The target is an EthD family reductase from Bacillaceae.

Target sequence: MNMATITFCYKTDVPFNEEYYRDKHLAWCNEVLKPLGMQRYEVKKFYQALDGSKPPYQVTTTLYFESSEALQAVLASEASQEGLKDVVNFYEGFPDMFVGEVVYQ

Starting binder sequence: MEEGMSEEERRRRKRRKIRRLLRMIENVFRELVRAIASGDGDDENSIVQIKFYFIYLEELIERLLELLQ

In silico complex, binder last:
């Protein structure tokens, strides 16, 4: 079975409070989403594109779920709504979100 | 909390927070309109994204209302 994923992408030129994200938002995600089937998460920071220009995103976070059913249940849950509302505390925008799955490793 | 901060500085901070929230509301609403106008609206993830835009707008509006009191 392939793990299901959702990736949150935060645009480069939008103010992003990394301290709140790291210490509050991710801590909440880890505590609340693991019992709901989240296996792990990965946060990447991007400093520049290979050609020296600004990357389109400064931060991306991928959440890995045990199944598509687990991810869909979380997306329909009040937990996801609470997590989404918390974005206002660290990001002055709305993240781009992409649902996917791990197909090759 | 307000220690060492004048009443005038406190009002300036509040006005900056209000402007920030208004910019966010405007931007998210524009993205919502674009998503509805350009999407075919027939799969569950498209509906989830539109729902998330509404939930986020509601939170922004609630925070704005708190500042206006």
């Amino acid at each position: 079975m392939n793990m299901a994923t959702i990736t949150f992408c935060y645009k480069t030129d939008v103010p992003f409070n990394e301290e709140y994200y790291r210490d509050k938002h991710l801590a909440w995600c880890n505590e609340v989403l693991k019992p709901l089937g989240m296996q792990r998460y990965e946060v990447k920071k991007f400093y520049q594109a290979l050609d020296g220009s600004k990357p389109p995103y400064q931060v991306t976070t991928t959440l890995y779920f045990e199944s598509s059913e687990a991810l869909q249940a979380v997306l329909a849950s009040e937990a996801s709504q609470e997590g989404l509302k918390d974005v206002v505390n660290f990001y002055e925008g709305f993240p781009d979100m992409f649902v996917g799955e791990v197909v090759y490793q | 909390m307000e220690e060492g901060m004048s009443e005038e500085e406190r009002r300036r901070r509040k006005r900056r927070k209000i402007r920030r929230l208004l910019r966010m509301i405007e931007n998210v609403f524009r993205e919502l309109v674009r998503a509805i106008a350009s999407g075919d609206g027939d799969d569950e993830n498209s509906i989830v994204q539109i729902k998330f835009y509404f939930i986020y707008l509601e939170e922004l509006i609630e925070r704005l209302l708190e500042l206006l009191q």

All structures and binding outcomes here are computed predictions, with no affinity measurements behind them.

Problem: The starting minibinder is the current lead. What does the mutation Asn45Tyr, in its second helix, do to predicted binding?

Solution: It is predicted to be beneficial. Asn45 only grazes target Val99, whereas tyrosine rests against both Val99 and Leu75. The larger ring probably covers nonpolar surface that asparagine leaves exposed. Nearby, binder Val48 now meets Leu75, and binder Glu44 hydrogen-bonds to target Gln72. This candidate becomes the current lead.

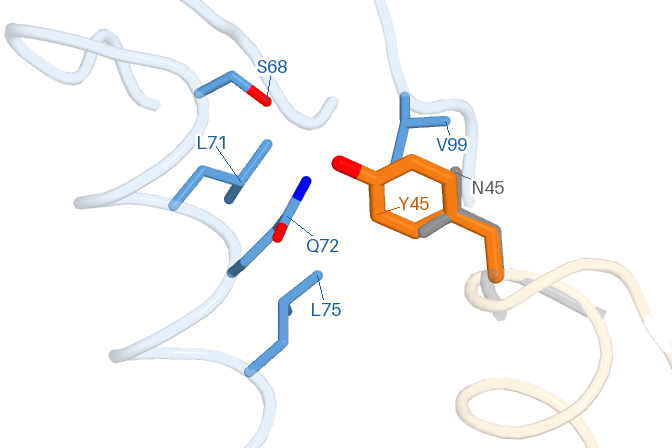
Asn45Tyr near target Gln72, Leu75 and Val99, with the old side chain gray, the new one orange and target residues blue. The close-ups each come from a single predicted structure, whose polar contacts are dashed; the text counts only contacts that most of the models share.

Problem: How does a candidate with Tyr45Leu, Phe52Leu, Tyr53Ile and Tyr56His, all in the second helix, compare with the current lead?

Solution: The set is predicted to be strongly deleterious. No reliable bound arrangement emerges. In the lead, these aromatic residues cover a largely hydrophobic target surface that includes Leu75, Leu84, Val88, Phe94, Met97 and Val99. Smaller side chains plausibly leave it poorly covered, though no single mutation can be blamed.

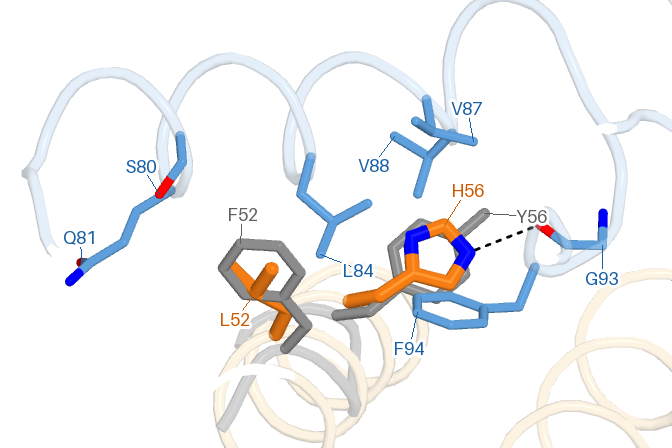
Tyr56His and Phe52Leu with target Leu84, Val87, Val88 and Phe94.

Problem: What follows from combining Arg20Ala and Arg23His in the first helix with Tyr56Glu and Glu59Lys in the second?

Solution: This combination is predicted to be strongly deleterious, and the binder cannot be placed with confidence. Alanine cannot keep Arg20's salt bridge to target Glu92. Glutamate puts a charge where Tyr56 lies on hydrophobic residues, and Lys59 would face a like charge in target Lys85. Any of these may matter, while Arg23 has no stable contact to lose.

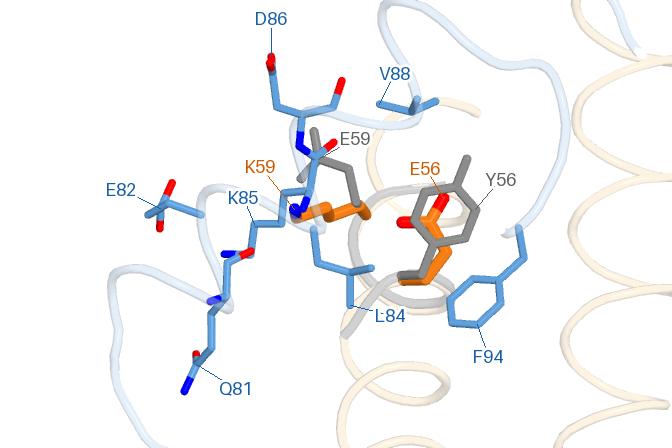
Tyr56Glu and Glu59Lys, overlaid on the lead's pose, near target Leu84, Lys85, Val88 and Phe94.

Problem: Does reversing a charge in the second helix with Glu44Lys change predicted binding?

Solution: The mutation is predicted to be neutral. Like glutamate, lysine hydrogen-bonds to target Gln72, and it also lies against that side chain. Glutamine's amide can both donate and accept hydrogen bonds, which may explain why either charge serves. The current lead keeps Glu44.

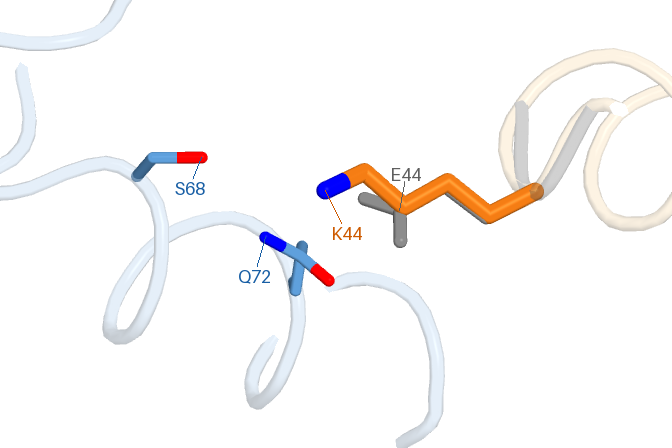
Glu44Lys beside target Ser68 and Gln72.

Problem: How does a candidate carrying Arg20Met, Tyr45Phe, Lys51His and Glu59Asp fare?

Solution: Together these are predicted to be deleterious. Met20 still touches target Glu92 but cannot form a salt bridge. Phe45 keeps Leu75 and Val99 and adds Leu71 and Gln72, Asp59 stays against target Lys85, and position 51 remains marginal. Binder Met24 and Val28 gain contacts, but Tyr56 leaves target Gly93 and Arg63 loses its hydrogen bond to target Asn89. The lost polar interactions may outweigh the added packing, and the lead is unchanged.

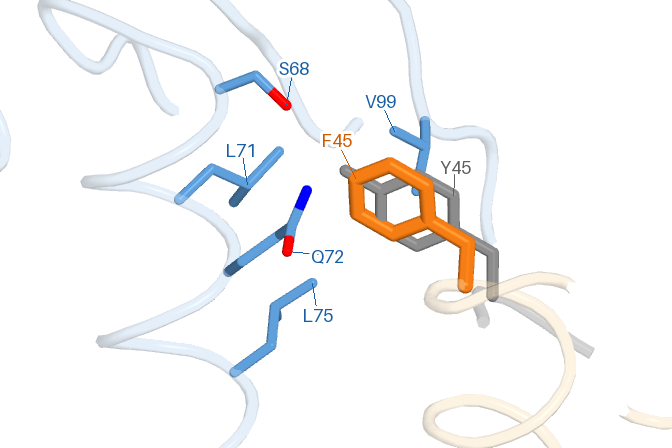
Tyr45Phe with target Leu71, Gln72, Leu75 and Val99.

Problem: What is the effect of Phe52Val alone, midway along the second helix?

Solution: A strongly deleterious effect is predicted. Phe52 spans target Leu75, Leu84 and Met97. Valine keeps the latter two and touches Phe94, but no longer reaches Leu75. Since both side chains are nonpolar, this site seems to need bulk and reach as well. Valine's weaker preference for helices could add to the cost.

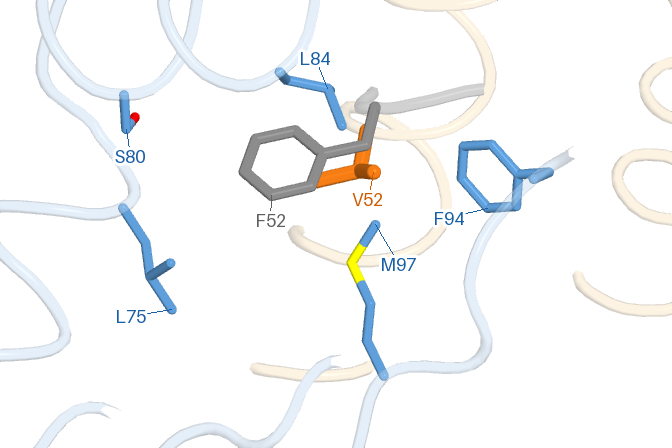
Phe52Val among target Leu75, Leu84, Phe94 and Met97.

Problem: One helical turn further on, what does Tyr56His do by itself?

Solution: It too is predicted to be strongly deleterious. Tyr56 nestles among target Leu84, Val87, Val88, Gly93 and Phe94 and hydrogen-bonds to the Gly93 backbone. Histidine retains only Val87 and Phe94, and a new hydrogen bond from binder Tyr45 to target Gln72 does not compensate. The smaller, more polar ring apparently can neither fill the site nor reach the backbone.

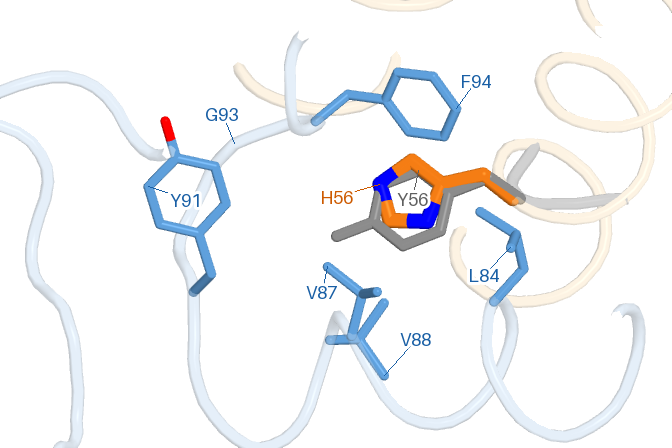
Tyr56His with target Leu84, Val87, Val88, Gly93 and Phe94.

Problem: What happens when the second helix receives Phe52Ile, Ile55Met, Tyr56Phe and Leu60Ile?

Solution: The prediction is strongly deleterious, with no trustworthy model of the complex. Ile52 lacks the ring that spans the target's hydrophobic patch, and Phe56 lacks the hydroxyl for bonding to Gly93. The other mutations reshape side chains that meet target Gln81, Leu84, Lys85 and Val88. Their separate costs are unknown, but staying hydrophobic is evidently not enough.

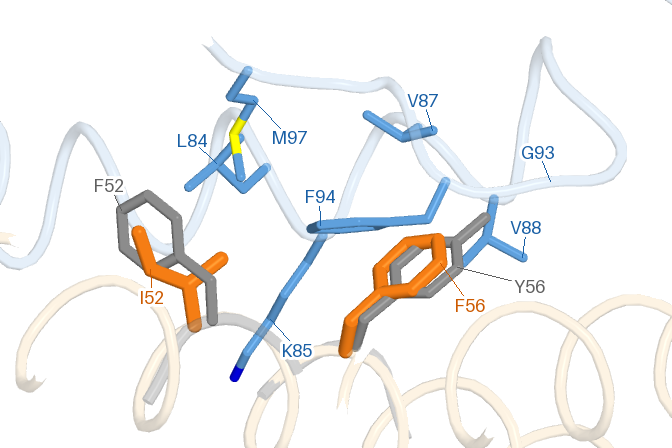
Tyr56Phe and Phe52Ile near target Leu84, Val88, Gly93, Phe94 and Met97.

Problem: Toward the end of the second helix, how does Arg63Thr affect the current lead?

Solution: This mutation is predicted to be strongly deleterious. Arg63 lies across target Val88 and hydrogen-bonds to Asn89, while threonine makes no lasting contact. The distant bond between binder Glu44 and target Gln72 also disappears. Arginine's long nonpolar stem and polar tip probably secure this end of the interface.

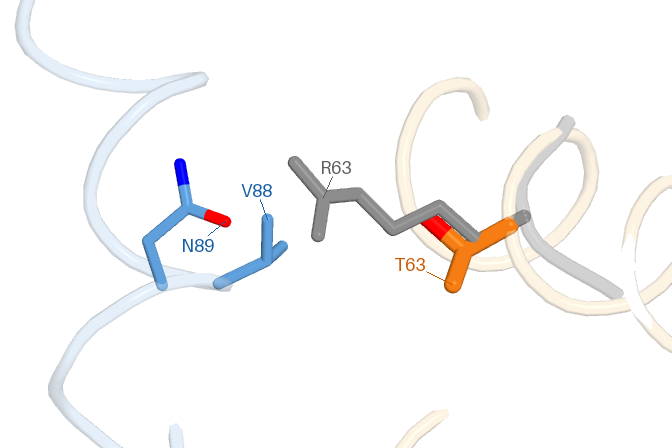
Arg63Thr beside target Val88 and Asn89.

Problem: How does a candidate with Arg20Lys, Glu44Lys, Val48Ile and Tyr53Arg compare?

Solution: These mutations are predicted to be beneficial as a group. Each keeps its target partner: Lys20 forms the salt bridge to Glu92, Lys44 touches Gln72 (here without a hydrogen bond), Ile48 meets Leu75, and Arg53 lies on Phe94. Binder Phe52 extends to target Ser80 and Phe94, and binder Val28 also reaches Phe94, although Ile55 loses target Leu84. Closer packing around Phe94 may explain the gain, but no single mutation can be credited. This becomes the current lead.

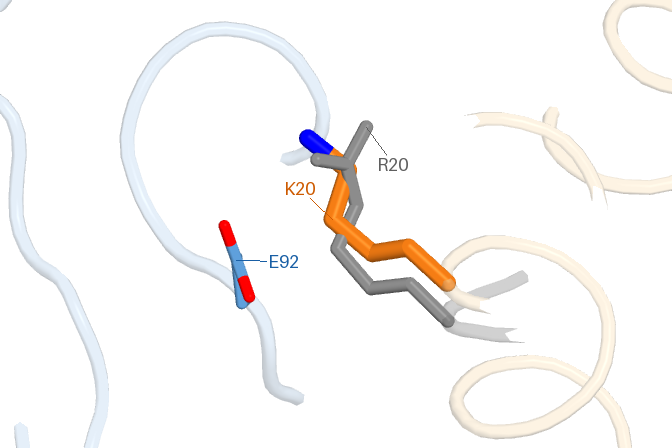
Arg20Lys beside target Glu92.

Problem: What does restoring arginine with Lys20Arg do in this lead?

Solution: The reversal is predicted to be neutral. Both residues lie against target Glu92 and form the salt bridge, so either positive side chain appears adequate. Binder Tyr45 loses a contact with target Gln72 at no evident cost. The current lead keeps Lys20.

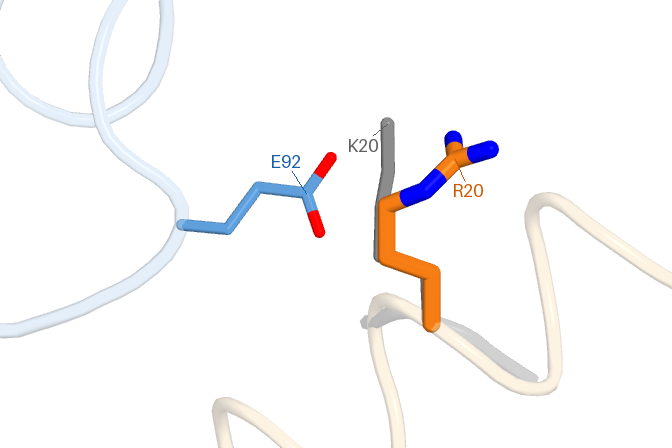
Lys20Arg beside target Glu92.

Problem: What is the combined effect of Gly4Asp in the N-terminal loop, Val28Ala in the first helix, and Gln49Asn and Leu64Val in the second?

Solution: The candidate is predicted to be beneficial, though the contacts do not explain why. Positions 4 and 64 have no persistent target contact before or after. Ala28 gives up valine's contact with target Phe94, Asn49 only brushes that ring, and binder Tyr56 loses target Val87. All four mutations pass into the current lead.

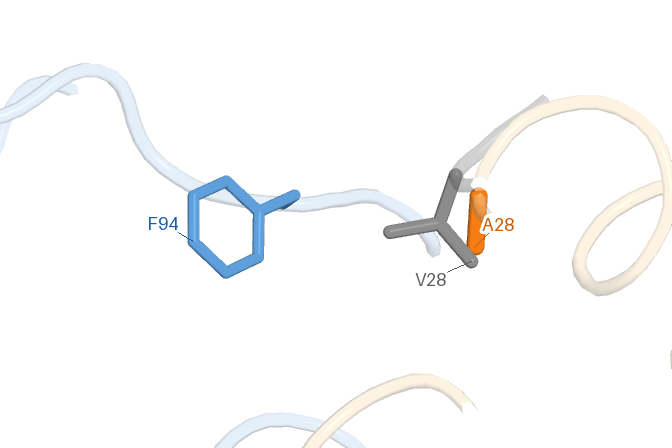
Val28Ala near target Phe94.

Problem: How do Lys20Arg, Met24Leu, Ile48Glu and Asn49Tyr perform together?

Solution: They are predicted to be deleterious. Arg20 keeps the salt bridge to target Glu92 with less packing, Leu24 still touches Glu92, and Tyr49 settles against Phe94. Glu48 contacts target Leu75 and Ala76, while binder Lys44 loses the hydrogen bond it makes to Gln72 in the current lead. A carboxylate against nonpolar residues is a plausible cause, though it is not tested alone. The lead stands.

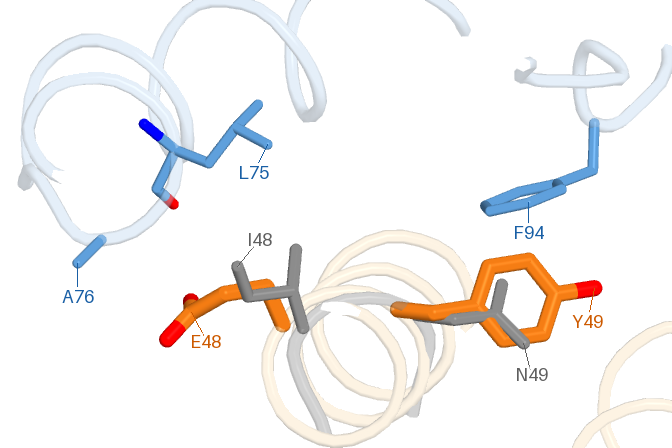
Ile48Glu and Asn49Tyr with target Leu75, Ala76 and Phe94.

Problem: What is expected from Lys20Arg, Phe52Trp, Tyr56Leu and Arg63His?

Solution: A deleterious result is predicted. Arg20 preserves the salt bridge. Trp52 keeps target Leu75, Leu84 and Met97 and hydrogen-bonds to the Leu75 backbone, but loses Ser80 and Phe94. Leu56 touches only Phe94, giving up Val88 and the Gly93 bond, and His63 keeps Val88 without bonding to Asn89. The losses at 56 and 63 echo the earlier single mutations and probably contribute. The lead is retained.

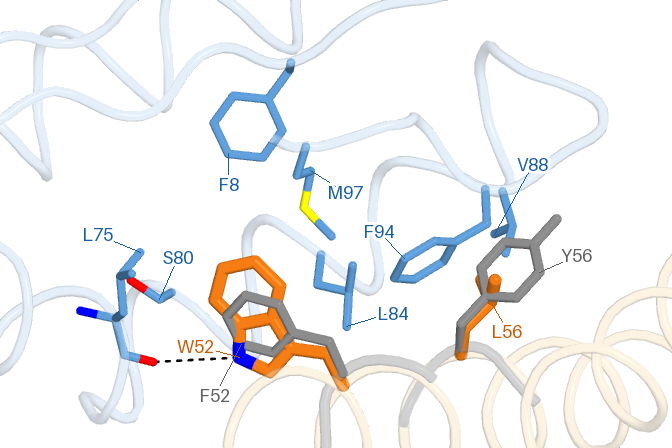
Phe52Trp and Tyr56Leu among target Leu75, Leu84, Val88, Phe94 and Met97.

Problem: How does the binder respond to Glu7Pro in the first helix, Asp42Gly in the connecting loop, and Tyr45Asp and Ile61Val in the second helix?

Solution: This set is predicted to be deleterious. Tyr45 covers target Gln72, Leu75 and Val99, whereas aspartate loses Leu75 and only skims the others. Binder Lys44 also loses its bond to Gln72. Positions 7, 42 and 61 make no steady contribution to the interface, though they could affect the fold. Losing the ring is the likeliest cause, given the earlier gain from Asn45Tyr. The lead stays.

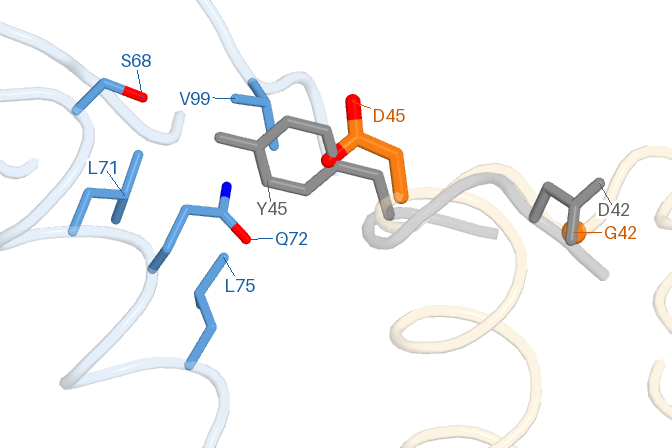
Tyr45Asp and Asp42Gly, shown with target Gln72, Leu75 and Val99.

Problem: What do Lys20Tyr, Glu31Asp, Phe52Met and Leu60Ile do in combination?

Solution: The combination is predicted to be deleterious. Tyr20 replaces the salt bridge with hydrogen bonds to target Glu92, including its backbone. Met52 holds target Leu75, Leu84 and Met97 but not Ser80 or Phe94, and Ile60 scarcely reaches Val88. Position 31 stays out of steady contact. The missing charge and thinner packing may both count, and the lead is kept.

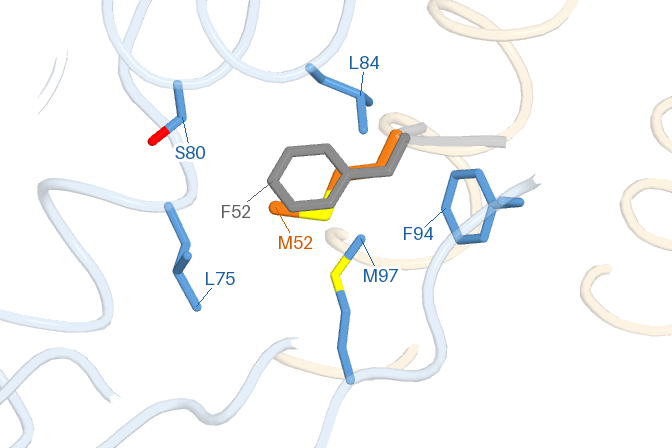
Phe52Met with target Leu75, Ser80, Leu84, Phe94 and Met97.

The best design overall is the current lead, which carries Gly4Asp, Arg20Lys, Val28Ala, Glu44Lys, Asn45Tyr, Val48Ile, Gln49Asn, Tyr53Arg and Leu64Val. Its predicted binding is far better than the starting design's, and its interface is modelled with confidence.

Final binder sequence: MEEDMSEEERRRRKRRKIRKLLRMIENAFRELVRAIASGDGDDKYSIINIKFRFIYLEELIERVLELLQ

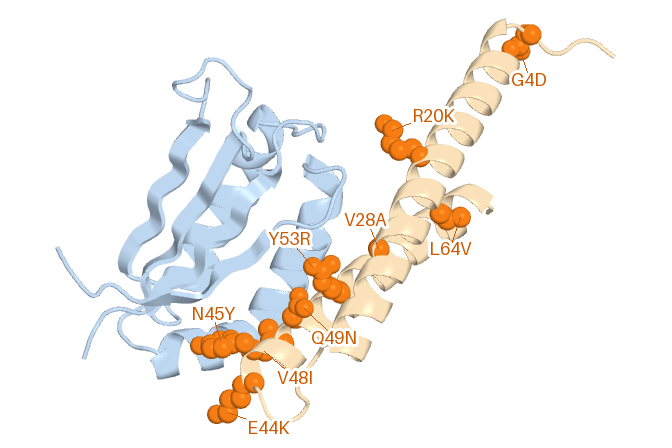
The final complex, with the target pale blue, the binder pale orange and side chains that differ from the start as orange spheres.

For this target, the predictions favor a helix that lays large aromatic side chains across a hydrophobic surface. Single mutations give the clearest support to binder Tyr45 over target Leu75 and Val99, Phe52 among Leu75, Leu84, Phe94 and Met97, and Tyr56 against Val88 and Phe94 with its bond to the Gly93 backbone. They also support Arg63, which reaches Val88 and Asn89.

Around this core, the favored designs keep lysine or arginine at binder position 20 for target Glu92, nonpolar residues at 48, 55 and 60, and Glu59 beside target Lys85, although the evidence for needing these comes from combined mutations. Position 44 accepts either glutamate or lysine opposite target Gln72.

The predictions argue against shrinking the side chains at 45, 52, 56 or 63 and, less directly, against removing the positive charge at 20 or placing acidic residues on the target's hydrophobic surface.